# An antibody Fv against a DUF1874 protein

The binder covers a surface made largely of loops, taking in the N-terminus of the target, a DUF1874 domain-containing protein from Chloroflexota. All structures and outcomes here are computed rather than measured, with each verdict resting on how a predicted interface scores.

Target sequence: MTTYLGNALSLNMFDIGADGLQIDIRPILPAEIPADAISIIGHEDMAALVARVLGRVVYVNRESVTLTQGDILFVAQYRGPRLAAGETQLPSGAKLEFYRVTTKRSS

Starting Fv: VH: EVQLVESGGGLVQPGRSLRLSCAASGFTFSLYSMHWARQVPGKGLEWVSGINSDGSLTEYADSVKGRFAMSRDNAKNSLYLEMNSLRTEDTALYYCAKGDVTKGSRQSLVLAVWGQGTTVTVSS VL: DIQMTQSPSSLSASVGDRVTITCRASQSVNSYLSWYQQKPGKAPKLLINSAKFLQSGVPPWFSGSGSGTDFTLTISSLQPEDFATYYCQQSRRRPFTFGQGTKVEIK

Predicted starting complex, target first:
């Protein structure tokens, strides 16, 4: 099982196969994000905001991944005004929400 | 300062059961995946099983799937391996290991810290 | 399963020698490869993560290289404390398979 921390969710991240895939998405608290999750956050501004919320370093990694069964993706979702270049603080009225994403083969 | 101490190994007959424990200290146990690995005499290292940080997902090597059950108690900083239907080929030194990711932009999951192991011998 | 094949299985070397150990994966593991050192009677110790990044406290005469299927651990000047068995491990796909090990012995 490999655990990832990212800032986006797209179908390209999954090996869906002919039998389909069930995807479970659940909200979670920042304190529940595993410390051994591999970062796949691609932008320095987003990584800095997530790091501030989590209270630990979050590295930038622009490589694509495909989740396989048994992998877990944590998604940091930003809701708010577009971040200015170099912005590392959460703008007033913005939110950073976290979700846990898992998969199960359709039977 | 990270310490992992395995216990519960011993000599058992084939078909019997044994439960291994691993006591963890020096880190926030509930934030890390935990793993069991073993070293069979005359062979190298083999990954046995893994459990995610909250215990909701477990995975097993094919050689032990259906016979071994891994669990954790985050309140007690403890990891467990219940081994059922033991076979002579399960004879090994069993290690508890802490999962981690490394610094930098190109991270990978590693078994960052290992215990000293507990010996399981399955013999008639 | 991804098979990991190390070469050589053992070698004899003198203090100061350059030692090269190779690890080949049966399919691509990208950079998800680690090197471990194990001394007799001791637990394995992580040396190198992500193919080439040294763990904290690892001497600078260790280095790693490679990606995909072919990986190399190099000890540029062998020291007395480096006589040990070395294992590679892939962590791209379960099961997280190890190489069979390379024993480095004093000549």
């Amino acid at each position: 099982m490999t655990t990832y921390l990212g800032n986006a969710l797209s179908l390209n991240m999954f090996d869906i196969g002919a039998d389909g895939l069930q995807i479970d998405i659940r909200p979670i608290l920042p304190a529940e994000i595993p410390a051994d999750a591999i970062s796949i956050i691609g932008h320095e501004d987003m990584a800095a905001l997530v790091a501030r919320v989590l209270g630990r370093v979050v590295y930038v990694n622009r490589e694509s991944v495909t989740l396989t069964q048994g992998d877990i993706l944590f998604v940091a979702q930003y809701r708010g005004p577009r971040l200015a270049a170099g912005e590392t603080q959460l703008p007033s009225g913005a939110k950073l929400e976290f979700y846990r994403v898992t998969t199960k083969r359709s039977s | 300062e990270v310490q992992l101490v395995e216990s519960g190994g011993g000599l058992v007959q084939p078909g019997r059961s044994l439960r291994l424990s691993c006591a963890a200290s020096g880190f926030t146990f509930s934030l890390y995946s935990m793993h069991w690995a073993r070293q069979v005499p005359g062979k190298g290292l083999e990954w046995v099983s893994g459990i995610n940080s909250d215990g909701s997902l477990t995975e097993y090597a094919d050689s032990v799937k259906g016979r071994f059950a891994m669990s954790r108690d985050n309140a007690k900083n403890s990891l467990y391996l219940e081994m059922n239907s033991l076979r002579t080929e399960d004879t090994a030194l069993y290690y508890c290991a802490k999962g981690d990711v490394t610094k930098g932009s190109r991270q990978s999951l590693v078994l960052a810290v290992w215990g000293q192991g507990t010996t399981v011998t399955v013999s008639s | 399963d991804i098979q990991m094949t190390q070469s050589p299985s053992s070698l004899s070397a003198s203090v100061g020698d350059r030692v090269t150990i190779t690890c080949r994966a049966s399919q691509s593991v990208n950079s998800y490869l680690s090197w471990y050192q194990q001394k007799p009677g001791k637990a394995p110790k992580l040396l190198i993560n992500s193919a080439k990044f040294l763990q904290s406290g690892v001497p600078p005469w260790f280095s790693g290289s490679g990606s995909g299927t072919d990986f190399t651990l190099t000890i540029s000047s062998l020291q007395p404390e480096d006589f040990a068995t070395y294992y590679c491990q892939q962590s791209r796909r379960r099961p997280f398979t190890f190489g069979q090990g390379t024993k480095v012995e004093i000549k």

Numbering is sequential along each chain. Binder residues are marked VH or VL, and all others belong to the target. Each variant is compared with the parent, the best design so far.

## CDR-H3 and CDR-L3

What happens when VH Val101→Leu, VH Leu109→Ile and VL Arg92→Glu are combined? The variant scores far below the parent. VH Val101 rests against Asp36, Ala37 and Ile38, while VH Leu109 grazes Asp36 and Ile38, and VL Arg92 grazes Thr2. The variant has no reliable predicted placement, so the two changes of shape cannot be separated from the charge reversal.

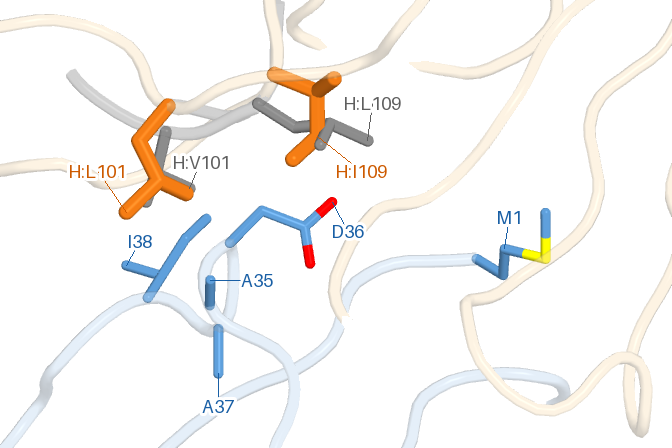
VH Val101→Leu and Leu109→Ile near Asp36, Ala37 and Ile38, with old side chains gray, new ones orange and target residues blue. Each close-up shows one of several predicted models, with close polar atoms joined by dashes; the discussion ignores those that don't recur across predictions.

How does VL Ser91→Arg fare? It is predicted to be severely damaging. The serine only brushes Thr2, and with arginine the complex cannot be modelled confidently. A long, charged side chain may not fit this part of CDR-L3.

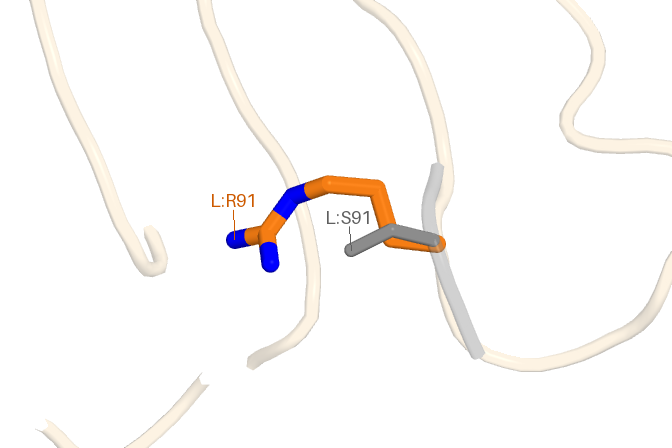
VL Ser91→Arg laid onto the parent's pose, with no target residue close enough to draw.

What does VH Gly104→Asn do? This variant ranks lower. The glycine makes glancing contact with Tyr59, and the asparagine version finds no dependable binding arrangement. CDR-H3 may need glycine's backbone freedom here.

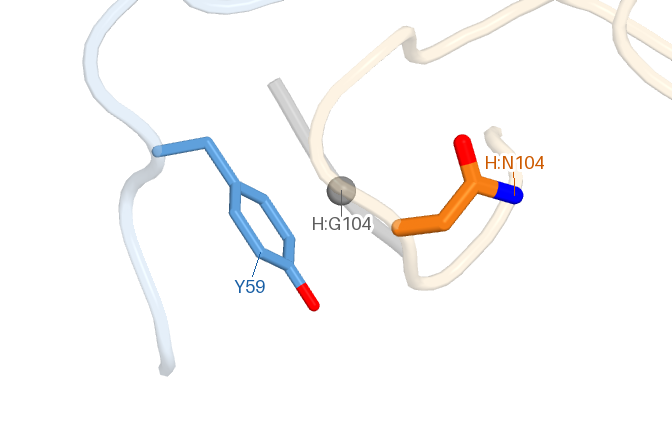
VH Gly104→Asn beside Tyr59.

What comes of VH Asp100→Thr? It underperforms badly in silico, and its position on the target becomes uncertain. The aspartate hardly meets Asp36, so direct contacts do not explain the loss. It may instead support the shape of CDR-H3.

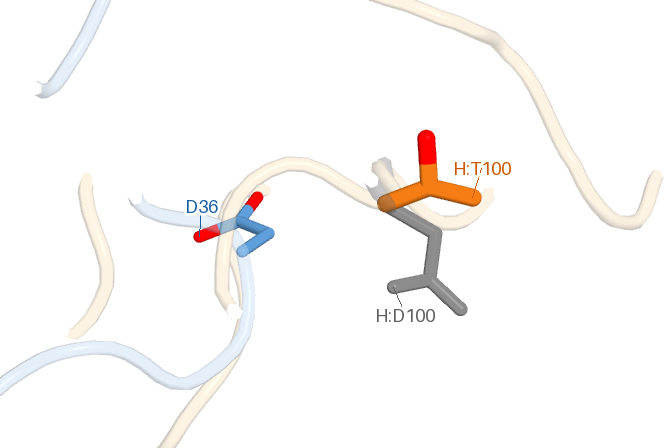
VH Asp100→Thr laid onto the parent's pose, near Asp36.

And VH Gly99→Leu, one position earlier? It scores above the parent and is carried forward. Like the glycine, the leucine only skims Asp36, but its neighbors shift: VH Gln107 now packs against Ser39 and Tyr59, and VH Leu109 against Ile38. Meanwhile VH Asn52 leaves Ile72, VH Val101 leaves Ala37, and VL Arg94 loses its salt bridge to Asp71. Leucine plausibly braces the base of CDR-H3, seating the loop better around Ile38.

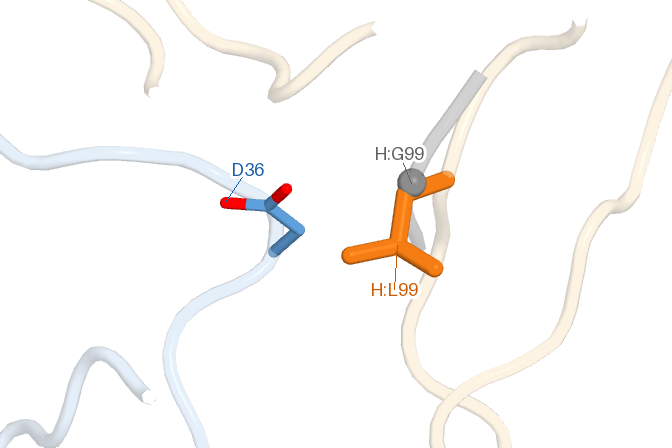
VH Gly99→Leu near Asp36.

## CDR-H2 and the loop facing Tyr59

What follows from pairing VH Leu57→Asn with VH Ser105→Thr? The pair is predicted to be advantageous, and both replacements enter the parent. VH Leu57 lies across Met1, Gly70 and Ile72. Asparagine keeps the Met1 contact and hydrogen bonds to the Gly70 backbone, a natural partner for its amide. Neither residue at VH 105 touches the target steadily, and VH Arg106 loses its salt bridge to Glu63. The new hydrogen bond may help, but neither replacement is tested alone.

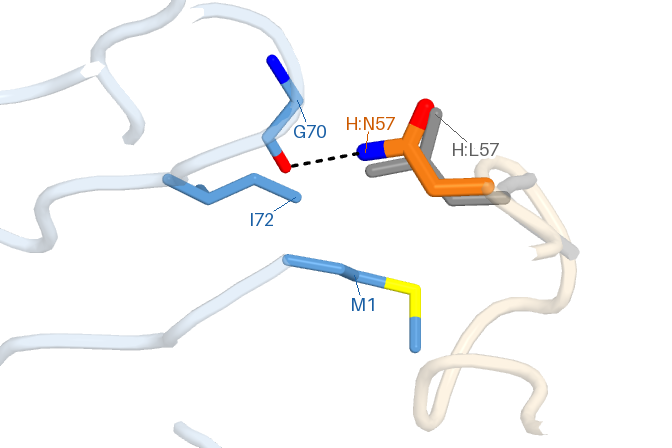
VH Leu57→Asn among Met1, Gly70 and Ile72.

How do VH Leu99→Ala, VH Lys103→Arg and VL Val29→Ile perform together? They rank below the parent. Arginine leans on Tyr59 as lysine does, alanine stays marginal to Asp36, and VL 29 remains off the interface. VH Tyr32 and VH Leu109 gain packing on Asp36, but VH Gln107 no longer packs on Ser39, nor VH Leu109 on Ile38. Both lost contacts arrived with VH Leu99, which suggests that alanine is too small a brace.

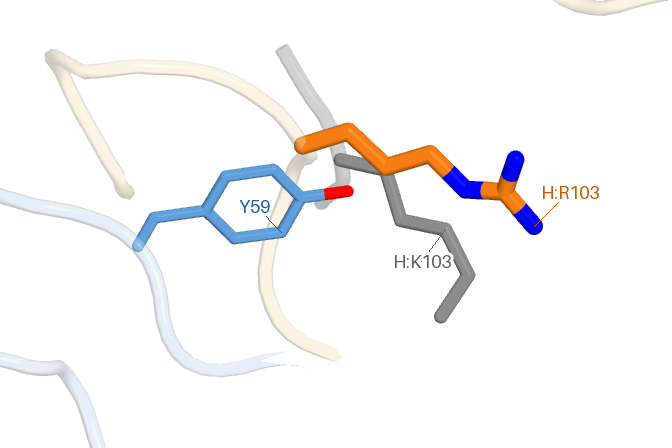
VH Lys103→Arg against Tyr59.

What about just VH Leu99→Ala and VH Lys103→Arg? This variant scores far below the parent. The replaced positions keep their contacts, and the same packing on Ser39 and Ile38 disappears. VL Val29→Ile therefore seems to soften the previous variant's loss, for reasons the contacts do not reveal.

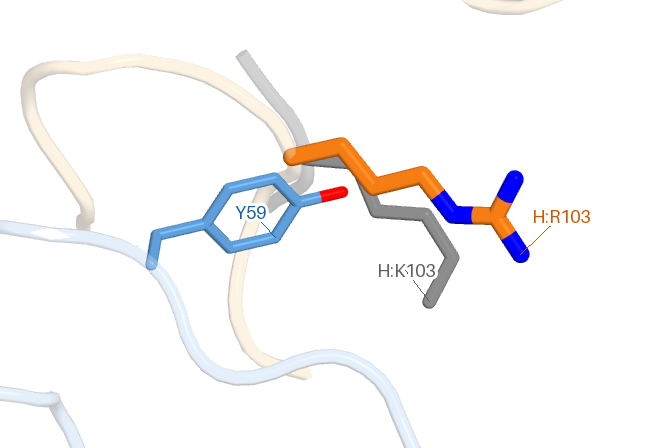
VH Lys103→Arg and the target's Tyr59.

## The heavy-chain loops around Asp36 and Gly70

What is the effect of VH Ser33→Arg with VH Leu99→Arg? The prediction is heavily damaging, with no trustworthy model of the complex. VH Ser33 holds Asp36 through both backbone and side-chain hydrogen bonds, and VH Leu99 sits just beside that residue. Arginines complement an aspartate in charge, but they may crowd this site. Either could be responsible.

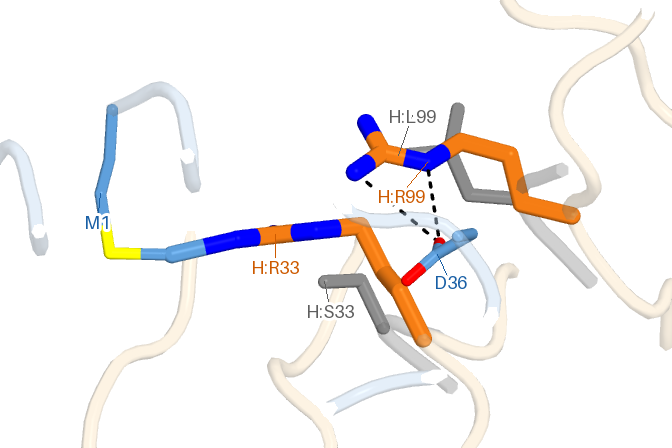
VH Ser33→Arg and Leu99→Arg near Met1 and Asp36.

Where does VH Asn57→Ile with VH Lys103→Arg land? It is predicted to be tolerated, scoring about level with the parent, which stays. Isoleucine gives up the Gly70 hydrogen bond and restores packing across Met1, Gly70 and Ile72. Arginine keeps the Tyr59 contact and adds a backbone hydrogen bond to it. VH 57 may accept either polar or hydrophobic contact, though the two replacements could also offset each other.

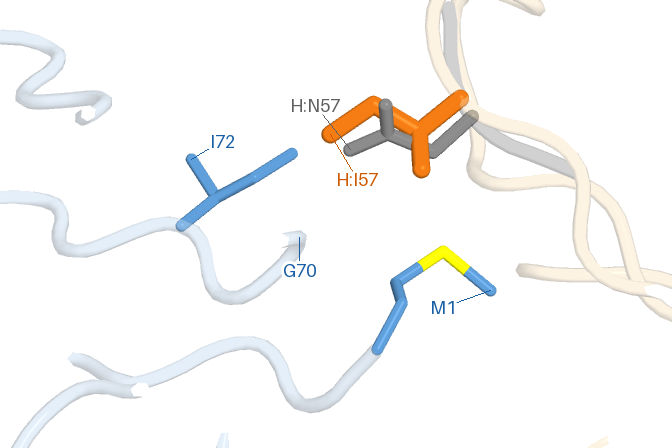
VH Asn57→Ile among Met1, Gly70 and Ile72.

How does the Fv respond to VH Leu31→Asn and VH Asp100→Glu? It ranks much lower and has no confidently predicted fit. In the parent, VH Leu31 packs on Glu32 and Pro34 and forms a backbone-to-backbone hydrogen bond with Ala35, while VH Asp100 merely brushes Ala35 and Asp36. Asparagine offers proline less hydrophobic surface, and glutamate keeps the charge but lengthens the side chain. Either change may matter, although the earlier threonine variant also points to a sensitive VH 100.

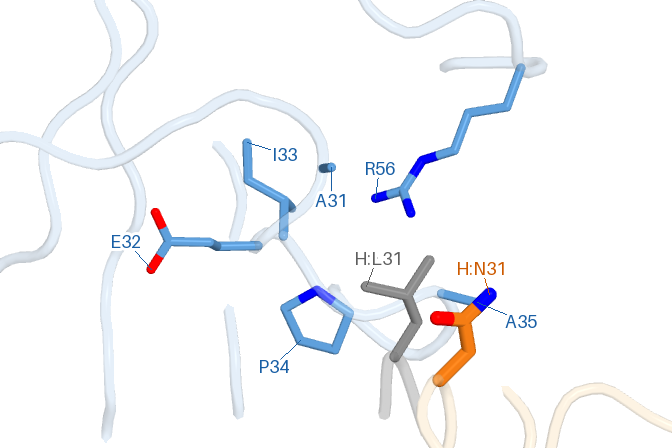
VH Leu31→Asn beside the target stretch from Ala31 to Ala35.

## The middle of CDR-H3 and the N-terminal patch

What do VH Lys103→Arg, VH Ser108→Gln and VL Arg93→Lys do as a set? They outperform the parent in silico, and all three are kept. Arginine takes over lysine's packing on Tyr59, and its flat guanidinium group may suit the aromatic ring. The other two positions have no steady target contact before or after. The contacts leave the gain unexplained, and no single replacement can be credited.

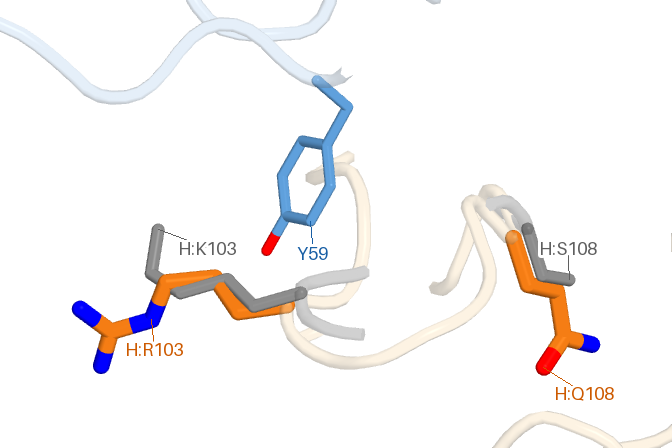
VH Lys103→Arg and Ser108→Gln, shown with Tyr59.

What happens with VH Arg103→Lys and VH Gln107→Gly? The variant falls far below the parent. VH Gln107 packs on Ile38, Ser39 and Tyr59 and hydrogen bonds to the Ser39 backbone, whereas glycine holds none of these. Lysine trades packing on Tyr59 for a backbone hydrogen bond, and VH Arg106 comes to rest on Glu63. Losing the glutamine is the likelier cause, though it is not isolated.

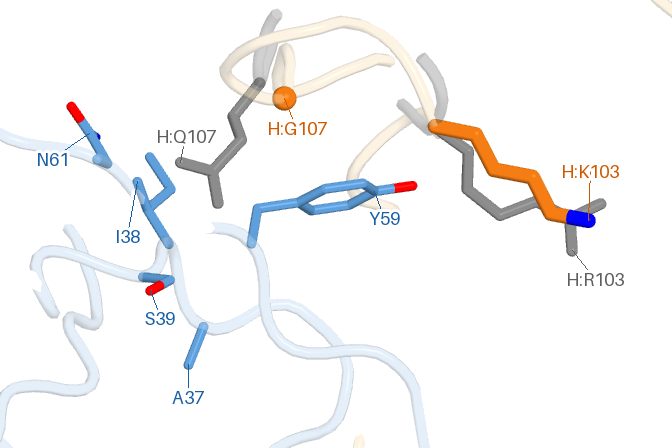
VH Gln107→Gly and Arg103→Lys near Ile38, Ser39 and Tyr59.

And if VH Arg103→Lys is paired with VH Gly50→Arg? This combination underperforms in silico. Where glycine scarcely reaches Met1, arginine packs on it and hydrogen bonds to its backbone. Lysine still lies on Tyr59, VH Tyr32 gains contact with Asp36, and VH Arg106 with Glu63. However, VH Gln107 stops packing on Ser39 and Tyr59, which may outweigh these additions. Which replacement shifts it is unclear.

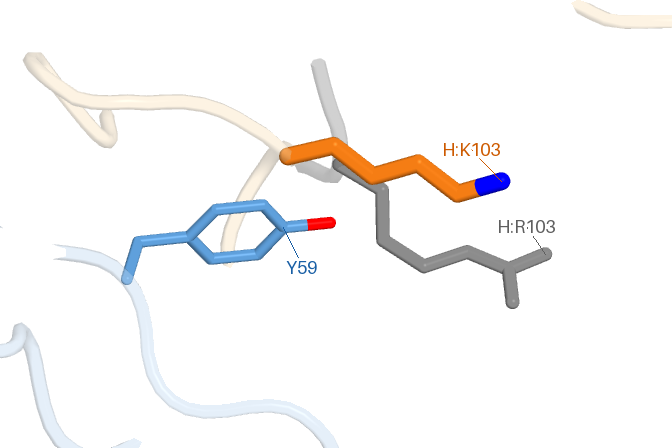
VH Arg103→Lys next to Tyr59.

How does VH Ser33→His compare? It scores below the parent. Histidine retains serine's hydrogen bonding to Asp36, packs against it, and also bonds to Thr3 and the Met1 backbone. VH Tyr32 gains packing on Asp36, and VH Glu59 a hydrogen bond to the Met1 backbone. These added contacts do not account for the drop. As with arginine, a larger side chain may strain a site that serine fits.

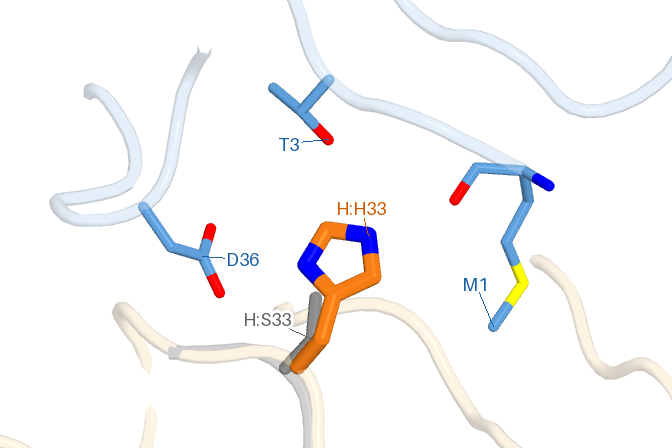
VH Ser33→His among Met1, Thr3 and Asp36.

## The resulting Fv

The best design carries VH Leu57→Asn, Gly99→Leu, Lys103→Arg, Ser105→Thr and Ser108→Gln, together with VL Arg93→Lys. It ranks far higher than the starting Fv, and its interface is predicted with confidence.

Final Fv: VH: EVQLVESGGGLVQPGRSLRLSCAASGFTFSLYSMHWARQVPGKGLEWVSGINSDGSNTEYADSVKGRFAMSRDNAKNSLYLEMNSLRTEDTALYYCAKLDVTRGTRQQLVLAVWGQGTTVTVSS VL: DIQMTQSPSSLSASVGDRVTITCRASQSVNSYLSWYQQKPGKAPKLLINSAKFLQSGVPPWFSGSGSGTDFTLTISSLQPEDFATYYCQQSRKRPFTFGQGTKVEIK

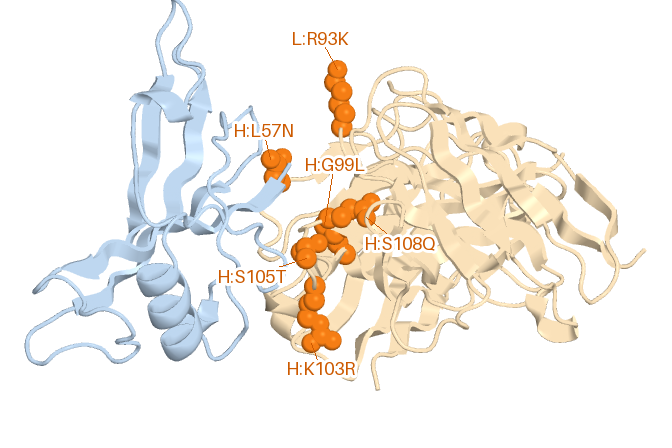
The final complex, with the target pale blue, the binder pale orange and side chains that differ from the start as orange spheres.

## What this target wants from a binder

The predictions favor a close hold on the stretch from Pro34 to Ser39. That means hydrophobic VH Leu31 on Pro34, small, polar VH Ser33 bonded to Asp36, and aliphatic VH Val101 and VH Leu109 on Ile38. VH Gln107 supplies the reach and polarity to link Ile38, Ser39 and Tyr59, apparently supported by leucine at VH 99.

Around this core, a long basic side chain at VH 103 lies on Tyr59, and VH Asp54 and VH Ser56 meet Arg100 with a salt bridge and a hydrogen bond. VH Asn52, VH Asn57, VH Glu59 and VL Arg94 surround Met1, with VH Asn57 also bonding to the Gly70 backbone.

The modelled results argue against bulk at VH 33 or VL 91, against replacing VH Asp100 or VH Gly104, and, less directly, against shrinking VH 99 or VH 107. Extra contacts near Met1 do not by themselves improve predicted binding.